Engineer: How does a nanobody grip a site that mixes exposed strand backbone, charged side chains and a greasy patch beside a helix? The target is MLP-like protein 328 (MLP328) from Arabidopsis thaliana.

Target: MATSGTYVTEVPLKGSAEKHYKRWRSENHLFPDAIGHHIQGVTIHDGEWDSHGAIKIWNYTCDGKPEVFKERREIDDENMAVTFRGLEGHVMEQLKVYDVIFQFIQKSPDDIICKITMIWEKQNDDMPEPSNYMKFVKSLAADMDDHVLKA

Starting nanobody: AVQLQASGGGFVQPGGSLRLSCAASGFTFSDYAMGWFRQAPGKEREFVSAISYSGDSTYYADSVKGRFTISRDNSKNTVYLQMNSLRAEDTATYYCAADEWITYSTPKEYDYWGQGTQVTVSS

Backbone model:
Amino acid sequence: MATSGTYVTEVPLKGSAEKHYKRWRSENHLFPDAIGHHIQGVTIHDGEWDSHGAIKIWNYTCDGKPEVFKERREIDDENMAVTFRGLEGHVMEQLKVYDVIFQFIQKSPDDIICKITMIWEKQNDDMPEPSNYMKFVKSLAADMDDHVLKA
Amino acid sequence: AVQLQASGGGFVQPGGSLRLSCAASGFTFSDYAMGWFRQAPGKEREFVSAISYSGDSTYYADSVKGRFTISRDNSKNTVYLQMNSLRAEDTATYYCAADEWITYSTPKEYDYWGQGTQVTVSS
Repeated sequence: MATSGTYVTEVPLKGSAEKHYKRWRSENHLFPDAIGHHIQGVTIHDGEWDSHGAIKIWNYTCDGKPEVFKERREIDDENMAVTFRGLEGHVMEQLKVYDVIFQFIQKSPDDIICKITMIWEKQNDDMPEPSNYMKFVKSLAADMDDHVLKA
Repeated sequence: AVQLQASGGGFVQPGGSLRLSCAASGFTFSDYAMGWFRQAPGKEREFVSAISYSGDSTYYADSVKGRFTISRDNSKNTVYLQMNSLRAEDTATYYCAADEWITYSTPKEYDYWGQGTQVTVSS
């Protein structure tokens, strides 16, 4: 059984890669209004909304269960990628490593993909692989799609 | 019922080439990542290559990088593995697999597996 691994998927989105990237990079305060059934709140623990190295706390519902997640983000504007590095939260009870990278890639004038990479390591061999969290982050990207064009 | 039918294996001399195909049915092919794995007698199954659902992201084991190319044709529900510069150590049964996302770094069971096609590289 694998104790660490990497998941990679792509989510097709519409519009501008720059606008989708800006939403994930800098505008997390808009998530509860846009996709409130997934994300109930985002707060700044340290830094600013748009700062590399900022620490943010997410209140979300995954598989019908409210959870809390604290992350430090890394911003890569050259590749339109933002990394959420897991610090604390319910997911960190299962995983000692949980890093999620969202990269936005323009494929044509109106078609983009969000490439999602999840790097993980279990706390121990008895913990489940984080497939539910991968399904969750895929759904966040997919459901945010309709709300980026309005911003 | 999900089916993954691998074909295109055979006997080839070292330095030769083969192209494997894997035809899929029973699921929405364009929603799935595809992978190739191989297993030589007496060895564990090992990762060879994987491709994202769109075809934009490809991954290779170090042992095949530069020699093998994975591709897909979503209109034909088929994934391919072009194998060039084949070596004796490439001799194995090659399996295609499908999953909702690419998994690599350590071996993992994919959701669906084909029955495999034999590749034998011998002078």

Analyst: The structures and outcomes here are computed expectations, not measurements, and real binding may differ. Numbering is sequential along each chain, not by an antibody scheme. The binder's CDR3 loop pairs with the backbone of target Thr6 and Val8, while its CDR2 serines hydrogen-bond to target Glu10. This design is our first reference.

Engineer: What does Y53W+I102Y do?

Analyst: Binder Tyr53 rests against target Glu10 and Pro12, and Ile102 pairs with Val8. Predicted affinity falls sharply, so the reference stays. No reliable pose emerges, and this step cannot separate the two changes.

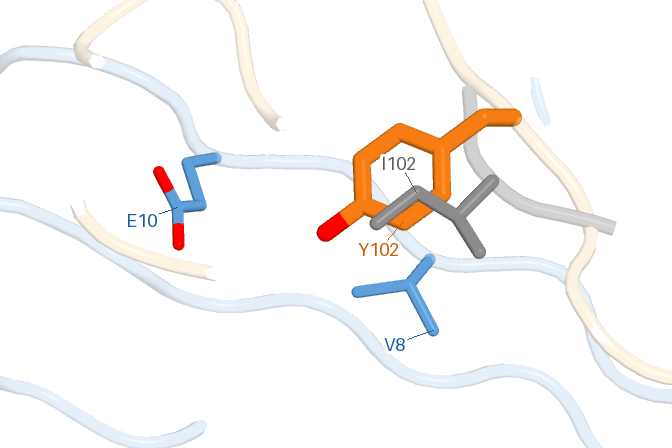
I102Y near target Val8 and Glu10, with the old side chain gray, the new one orange and target residues blue. Dashes in these pictures mark polar contacts in a single prediction; the text counts only contacts that most of the models share.

Engineer: And Y53W+W101F?

Analyst: Tyr53 changes again, along with binder Trp101, which lies against target Tyr7, Thr9, Ser131, Met134 and Lys135. Predicted affinity holds level, and neither change is kept. Trp53 hydrogen-bonds to the Glu10 backbone while the smaller Phe101 loses Tyr7, so a gain and a loss may cancel. With Trp53 tolerated, I102Y looks the likelier cause of the earlier fall.

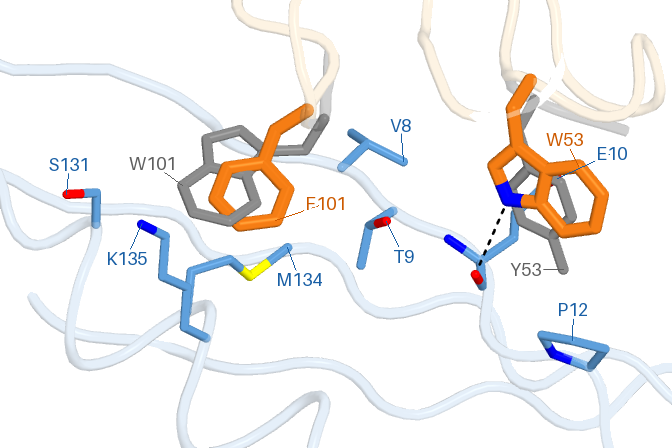
Y53W+W101F with target Thr9, Glu10, Pro12, Met134 and Lys135.

Engineer: What about D31E+Y53W?

Analyst: Binder Asp31 has no lasting contact, and Tyr53 meets Glu10 and Pro12. This design is more likely to bind, by the model, and becomes the reference. Trp53 keeps that packing and adds the backbone bond, presumably through its ring NH, though binder Ser52 stops packing against Glu10. Glu31 finds no partner, so Trp53 is the more plausible contributor, without being isolated.

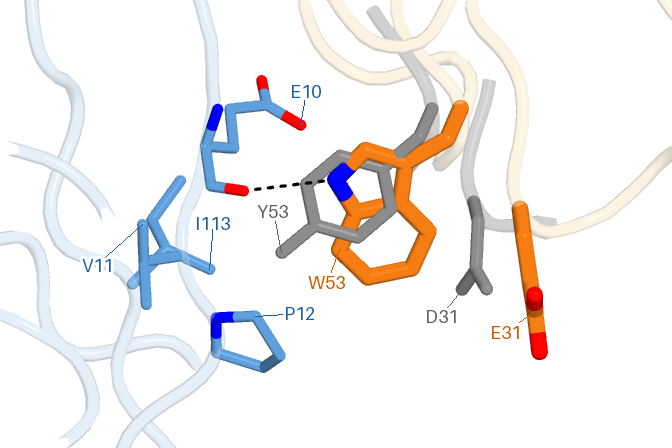
D31E+Y53W with target Glu10, Val11, Pro12 and Ile113.

Engineer: How does E31D+W101Y+T106S fare?

Analyst: Binder Glu31 is free of the target, Trp101 now also reaches target Lys138, and Thr106 grazes target Thr3, Ser4, Trp120 and Glu129. Predicted affinity falls steeply, and the reference stands. There is no dependable pose to explain why, though Trp101 has the most packing to lose.

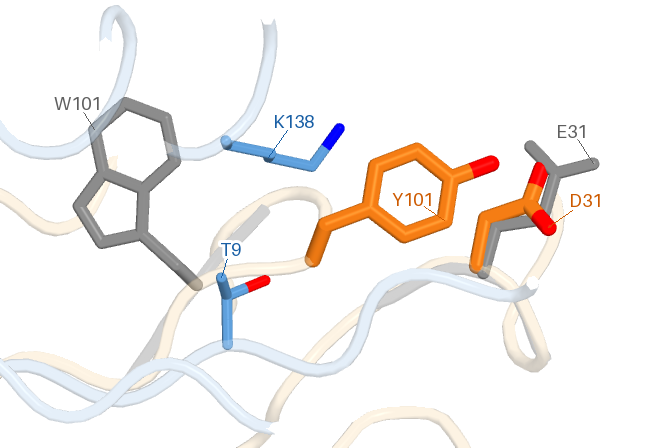
E31D+W101Y with target Thr9 and Lys138, the old binder laid onto the new pose.

Engineer: And E31D+W101Y+Y104W?

Analyst: The first two changes repeat, joined by one at binder Tyr104, which leans on target Thr6. The model rates this far less likely to bind, so it is dropped. Again the pose is uncertain. Both steps carry Tyr101, whose hydroxyl may suit the patch poorly where phenylalanine is tolerated, but they also share Asp31.

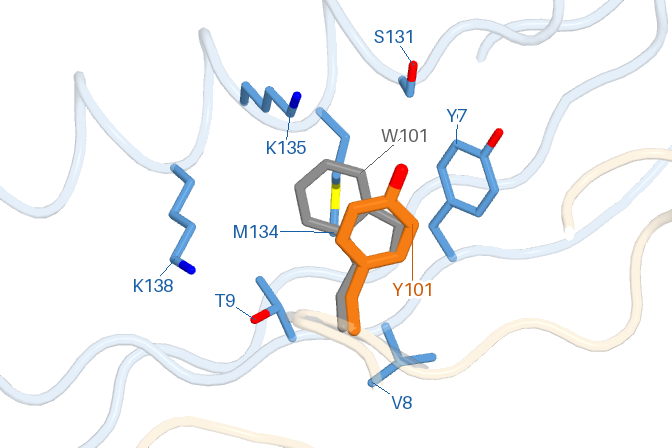
W101Y among target Tyr7, Thr9, Ser131, Met134, Lys135 and Lys138.

Engineer: What comes of E31D+E109Q?

Analyst: Binder Glu31 has no partner, while Glu109 presses against the like-charged target Glu129. Predicted affinity is essentially unchanged, as is the reference. Gln109 only brushes Glu129, perhaps trading packing for less repulsion. Asp31 appears tolerable, which strengthens the suspicion of Tyr101.

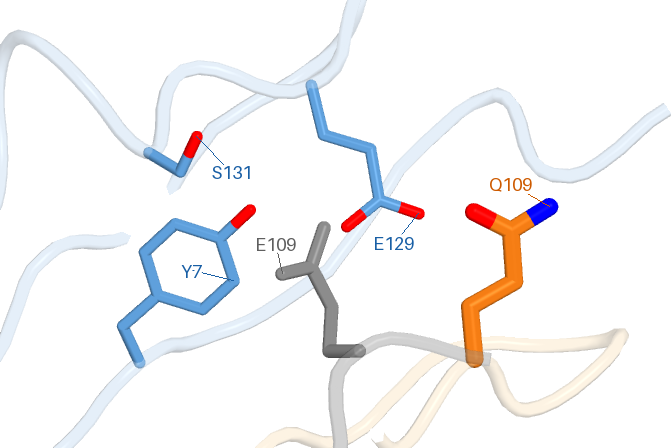
E109Q with target Tyr7, Glu129 and Ser131.

Engineer: And E31D+T106S?

Analyst: Of these binder residues only Thr106 meets the target, lightly, around Ser4 and Glu129. Predicted affinity stays about the same, and nothing carries forward. Ser106 hydrogen-bonds to Glu129 while Trp101 loses target Thr9, possibly offsetting it.

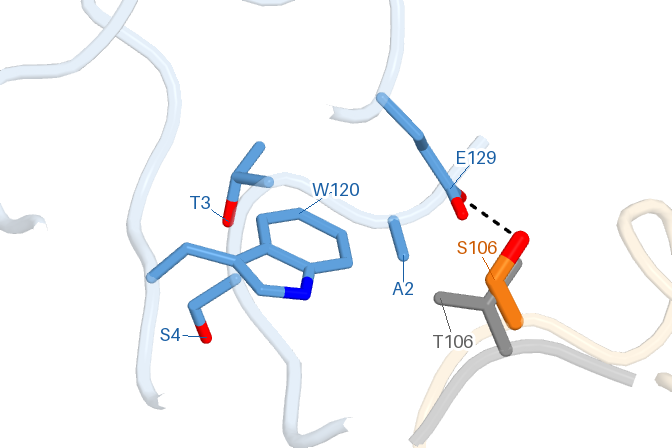
T106S with target Thr3, Ser4, Trp120 and Glu129.

Engineer: What happens with S57T+T103R+S105G?

Analyst: Binder Ser57 hydrogen-bonds to target Glu10, Thr103 sits against target Tyr7, and Ser105 against target Gly5. Predicted affinity rises greatly, making this the reference. Thr57 keeps its bond. Arg103 keeps Tyr7 and adds a salt bridge to target Glu129 and a hydrogen bond to Ser131. Gly105 hardly touches the target, but binder Thr106 gains backbone pairing with Ser4, and binder Lys108 a backbone bond to Glu129. Arginine's reach and charge and glycine's flexibility may both help.

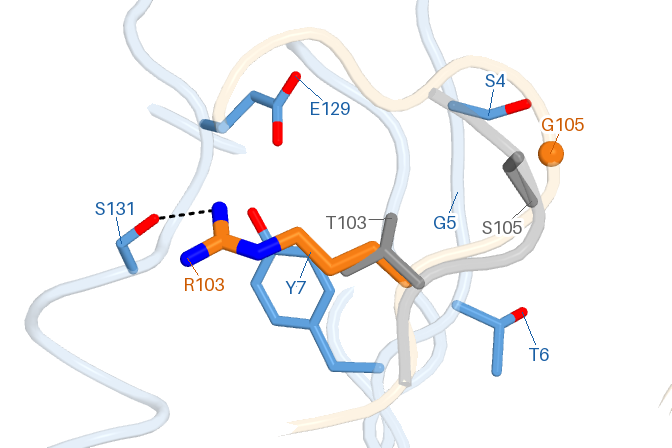
T103R+S105G with target Ser4, Gly5, Tyr7, Glu129 and Ser131.

Engineer: What about G105N+T106S?

Analyst: Binder Gly105 skims target Ser4 and Gly5, and Thr106 bonds to the Ser4 backbone. Predicted affinity falls, so both changes are discarded. Asn105 now bonds to Ser4 and Ser106 to Glu129, but the Thr106 pairing, the Lys108 bond and Tyr104's packing on Thr6 go. A side chain at 105 may shift the loop.

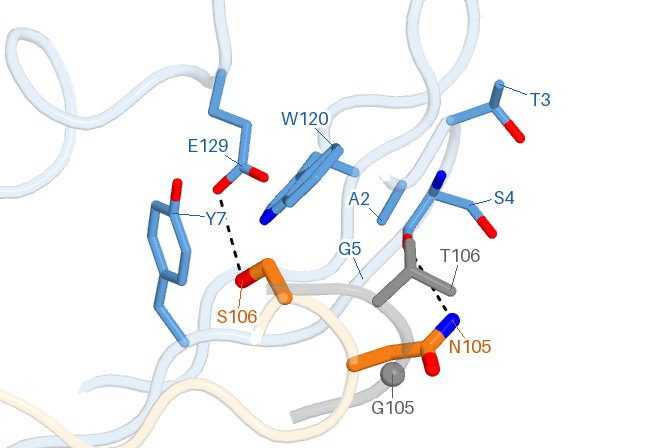
G105N+T106S with target Ser4, Gly5, Trp120 and Glu129.

Engineer: And E31D+G105S?

Analyst: Binder Glu31 remains unpartnered, and Gly105 lies lightly by Ser4 and Gly5. By the model, this is much less likely to bind, and the reference holds. Ser105 makes only faint contact. Thr106 loses its Ser4 bonds and settles against target Trp120, and Lys108 loses its Glu129 bond. Since Asp31 seems harmless in other pairings, the loop probably favors glycine's small size or backbone freedom.

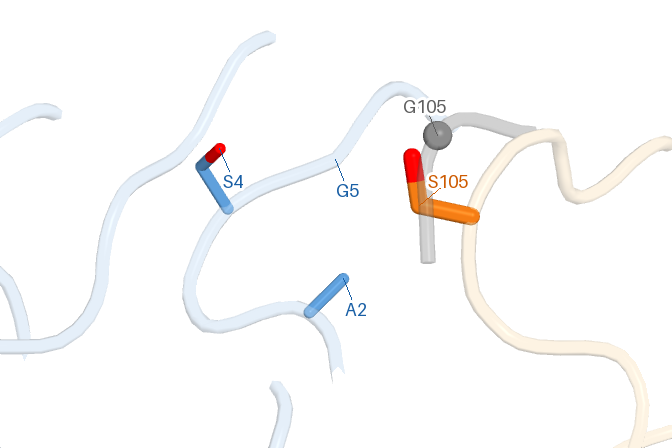
G105S with target Ala2, Ser4 and Gly5.

Engineer: What does Y104L+P107L+E109Q give?

Analyst: Binder Tyr104 pairs with and packs against target Thr6, Pro107 grazes target Glu129, and Glu109 lies against that same acid. Predicted affinity rises, and all three changes enter the reference. Leu104 keeps the Thr6 contacts, Leu107 has no stable partner, and Gln109 removes the like charge. The Thr106 and Lys108 bonds vanish here too, so losing them cannot alone explain the previous falls. With E109Q showing no benefit earlier, the contacts leave this gain unexplained.

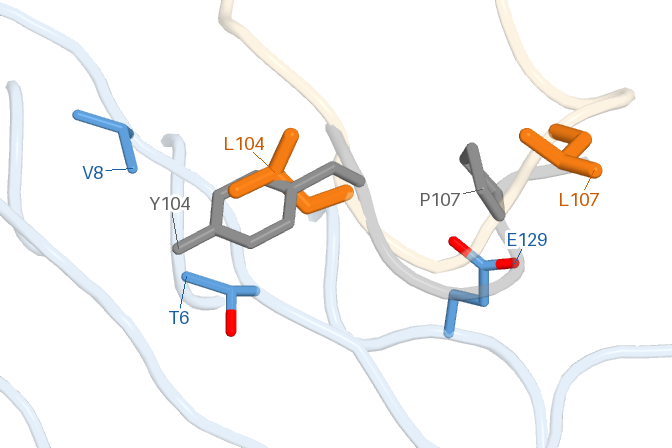
Y104L+P107L with target Thr6, Val8 and Glu129.

Engineer: And L104F+L107P?

Analyst: Binder Leu104 holds Thr6, while Leu107 holds nothing. The model finds this less likely to bind, so the leucines stay. Phe104 keeps the Thr6 contacts, Pro107 makes none that last, and Gln109 gains a bond and packing with Glu129. However, binder Ile102 stops packing against Val8, so the ring or the rigid proline may disturb the neighboring fit.

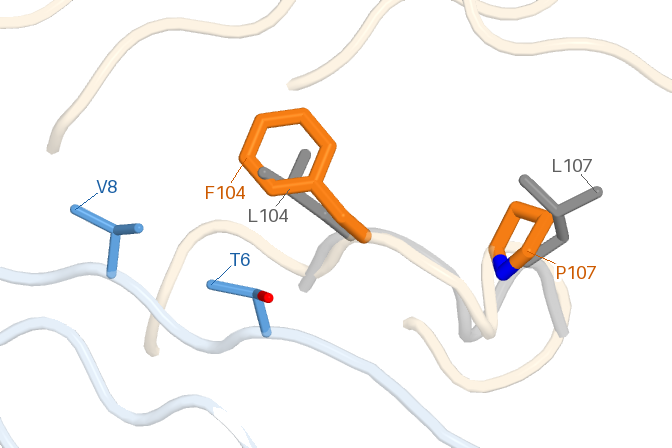
L104F+L107P with target Thr6 and Val8.

Engineer: What about S30D?

Analyst: Binder Ser30 makes no persistent contact. Predicted affinity barely moves, and the change is not kept. Asp30 is equally detached, which probably explains it. Elsewhere, Lys108 regains its Glu129 bond and Trp101 loses Thr9.

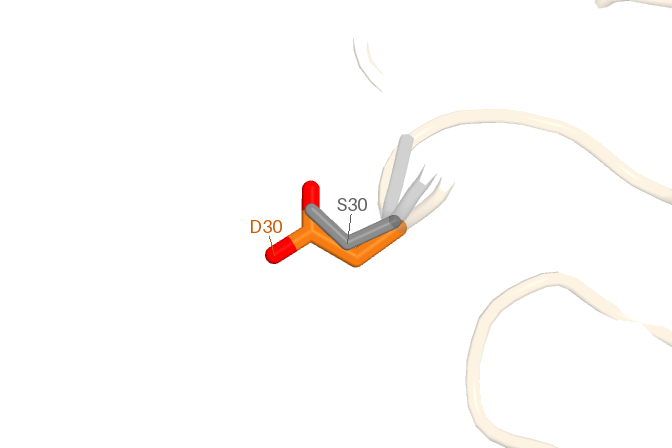
S30D, with no target residue near enough to draw.

Engineer: And T106S alone?

Analyst: Binder Thr106 now just brushes target Ala2 and Ser4. The design is about as likely to bind, by the model, and the reference remains. Ser106 meets Trp120 and hydrogen-bonds to Glu129, a bond that may merely replace one to water.

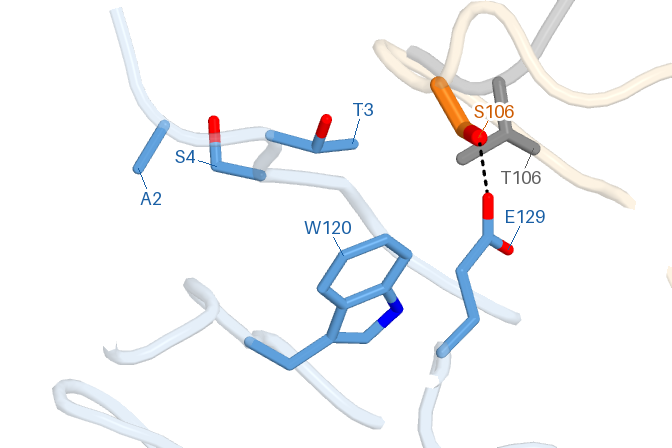
T106S with target Ala2, Ser4, Trp120 and Glu129.

Engineer: How does L104F+K108D+Q109E fare?

Analyst: Binder Leu104 holds Thr6, Lys108 has no regular contact, and Gln109 skims Glu129. Predicted affinity falls, and none is kept. Phe104 retains Thr6, Asp108 finds no partner, Glu109 brings negative charge against Glu129, and Arg103 loses a hydrogen bond to Tyr7. Repulsion may contribute, as may Phe104, which appears in an earlier fall too.

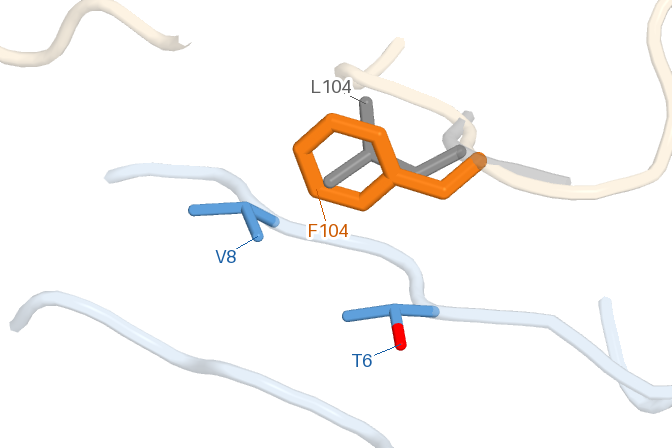
L104F with target Thr6 and Val8.

Engineer: Which design is best overall?

Analyst: The one carrying D31E+Y53W+S57T+T103R+Y104L+S105G+P107L+E109Q. Its predicted affinity is far above the start's, and its interface is confidently modelled.

Final nanobody: AVQLQASGGGFVQPGGSLRLSCAASGFTFSEYAMGWFRQAPGKEREFVSAISWSGDTTYYADSVKGRFTISRDNSKNTVYLQMNSLRAEDTATYYCAADEWIRLGTLKQYDYWGQGTQVTVSS

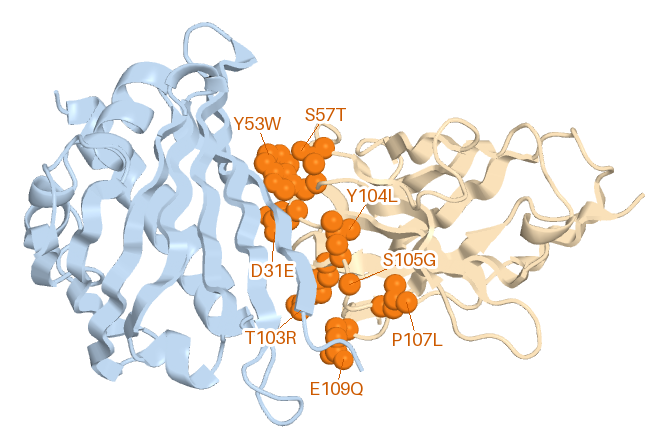
The final complex, target pale blue and binder pale orange, with side chains that differ from the start as orange spheres.

Engineer: What does this target want from a binder?

Analyst: In CDR2, the predictions favor small hydroxyl side chains at 52, 54 and 57 around target Glu10, tryptophan at 53 over target Pro12 and Ile113, Asp56 by target Lys107, and Tyr59 on target Val8.

In CDR3, they favor Trp101 spanning strand and helix, aliphatic Ile102 and Leu104 pairing with the target strand, a long cationic Arg103 reaching target Tyr7 and Glu129, and glycine at 105. Most of these preferences are inferred from grouped changes or unvaried contacts.

They lean against tyrosine at 101 or 102, phenylalanine at 104, serine or asparagine at 105, and added acids at 108 and 109 together. Changes at 30 and 106 bring no predicted gain, even when a new hydrogen bond appears.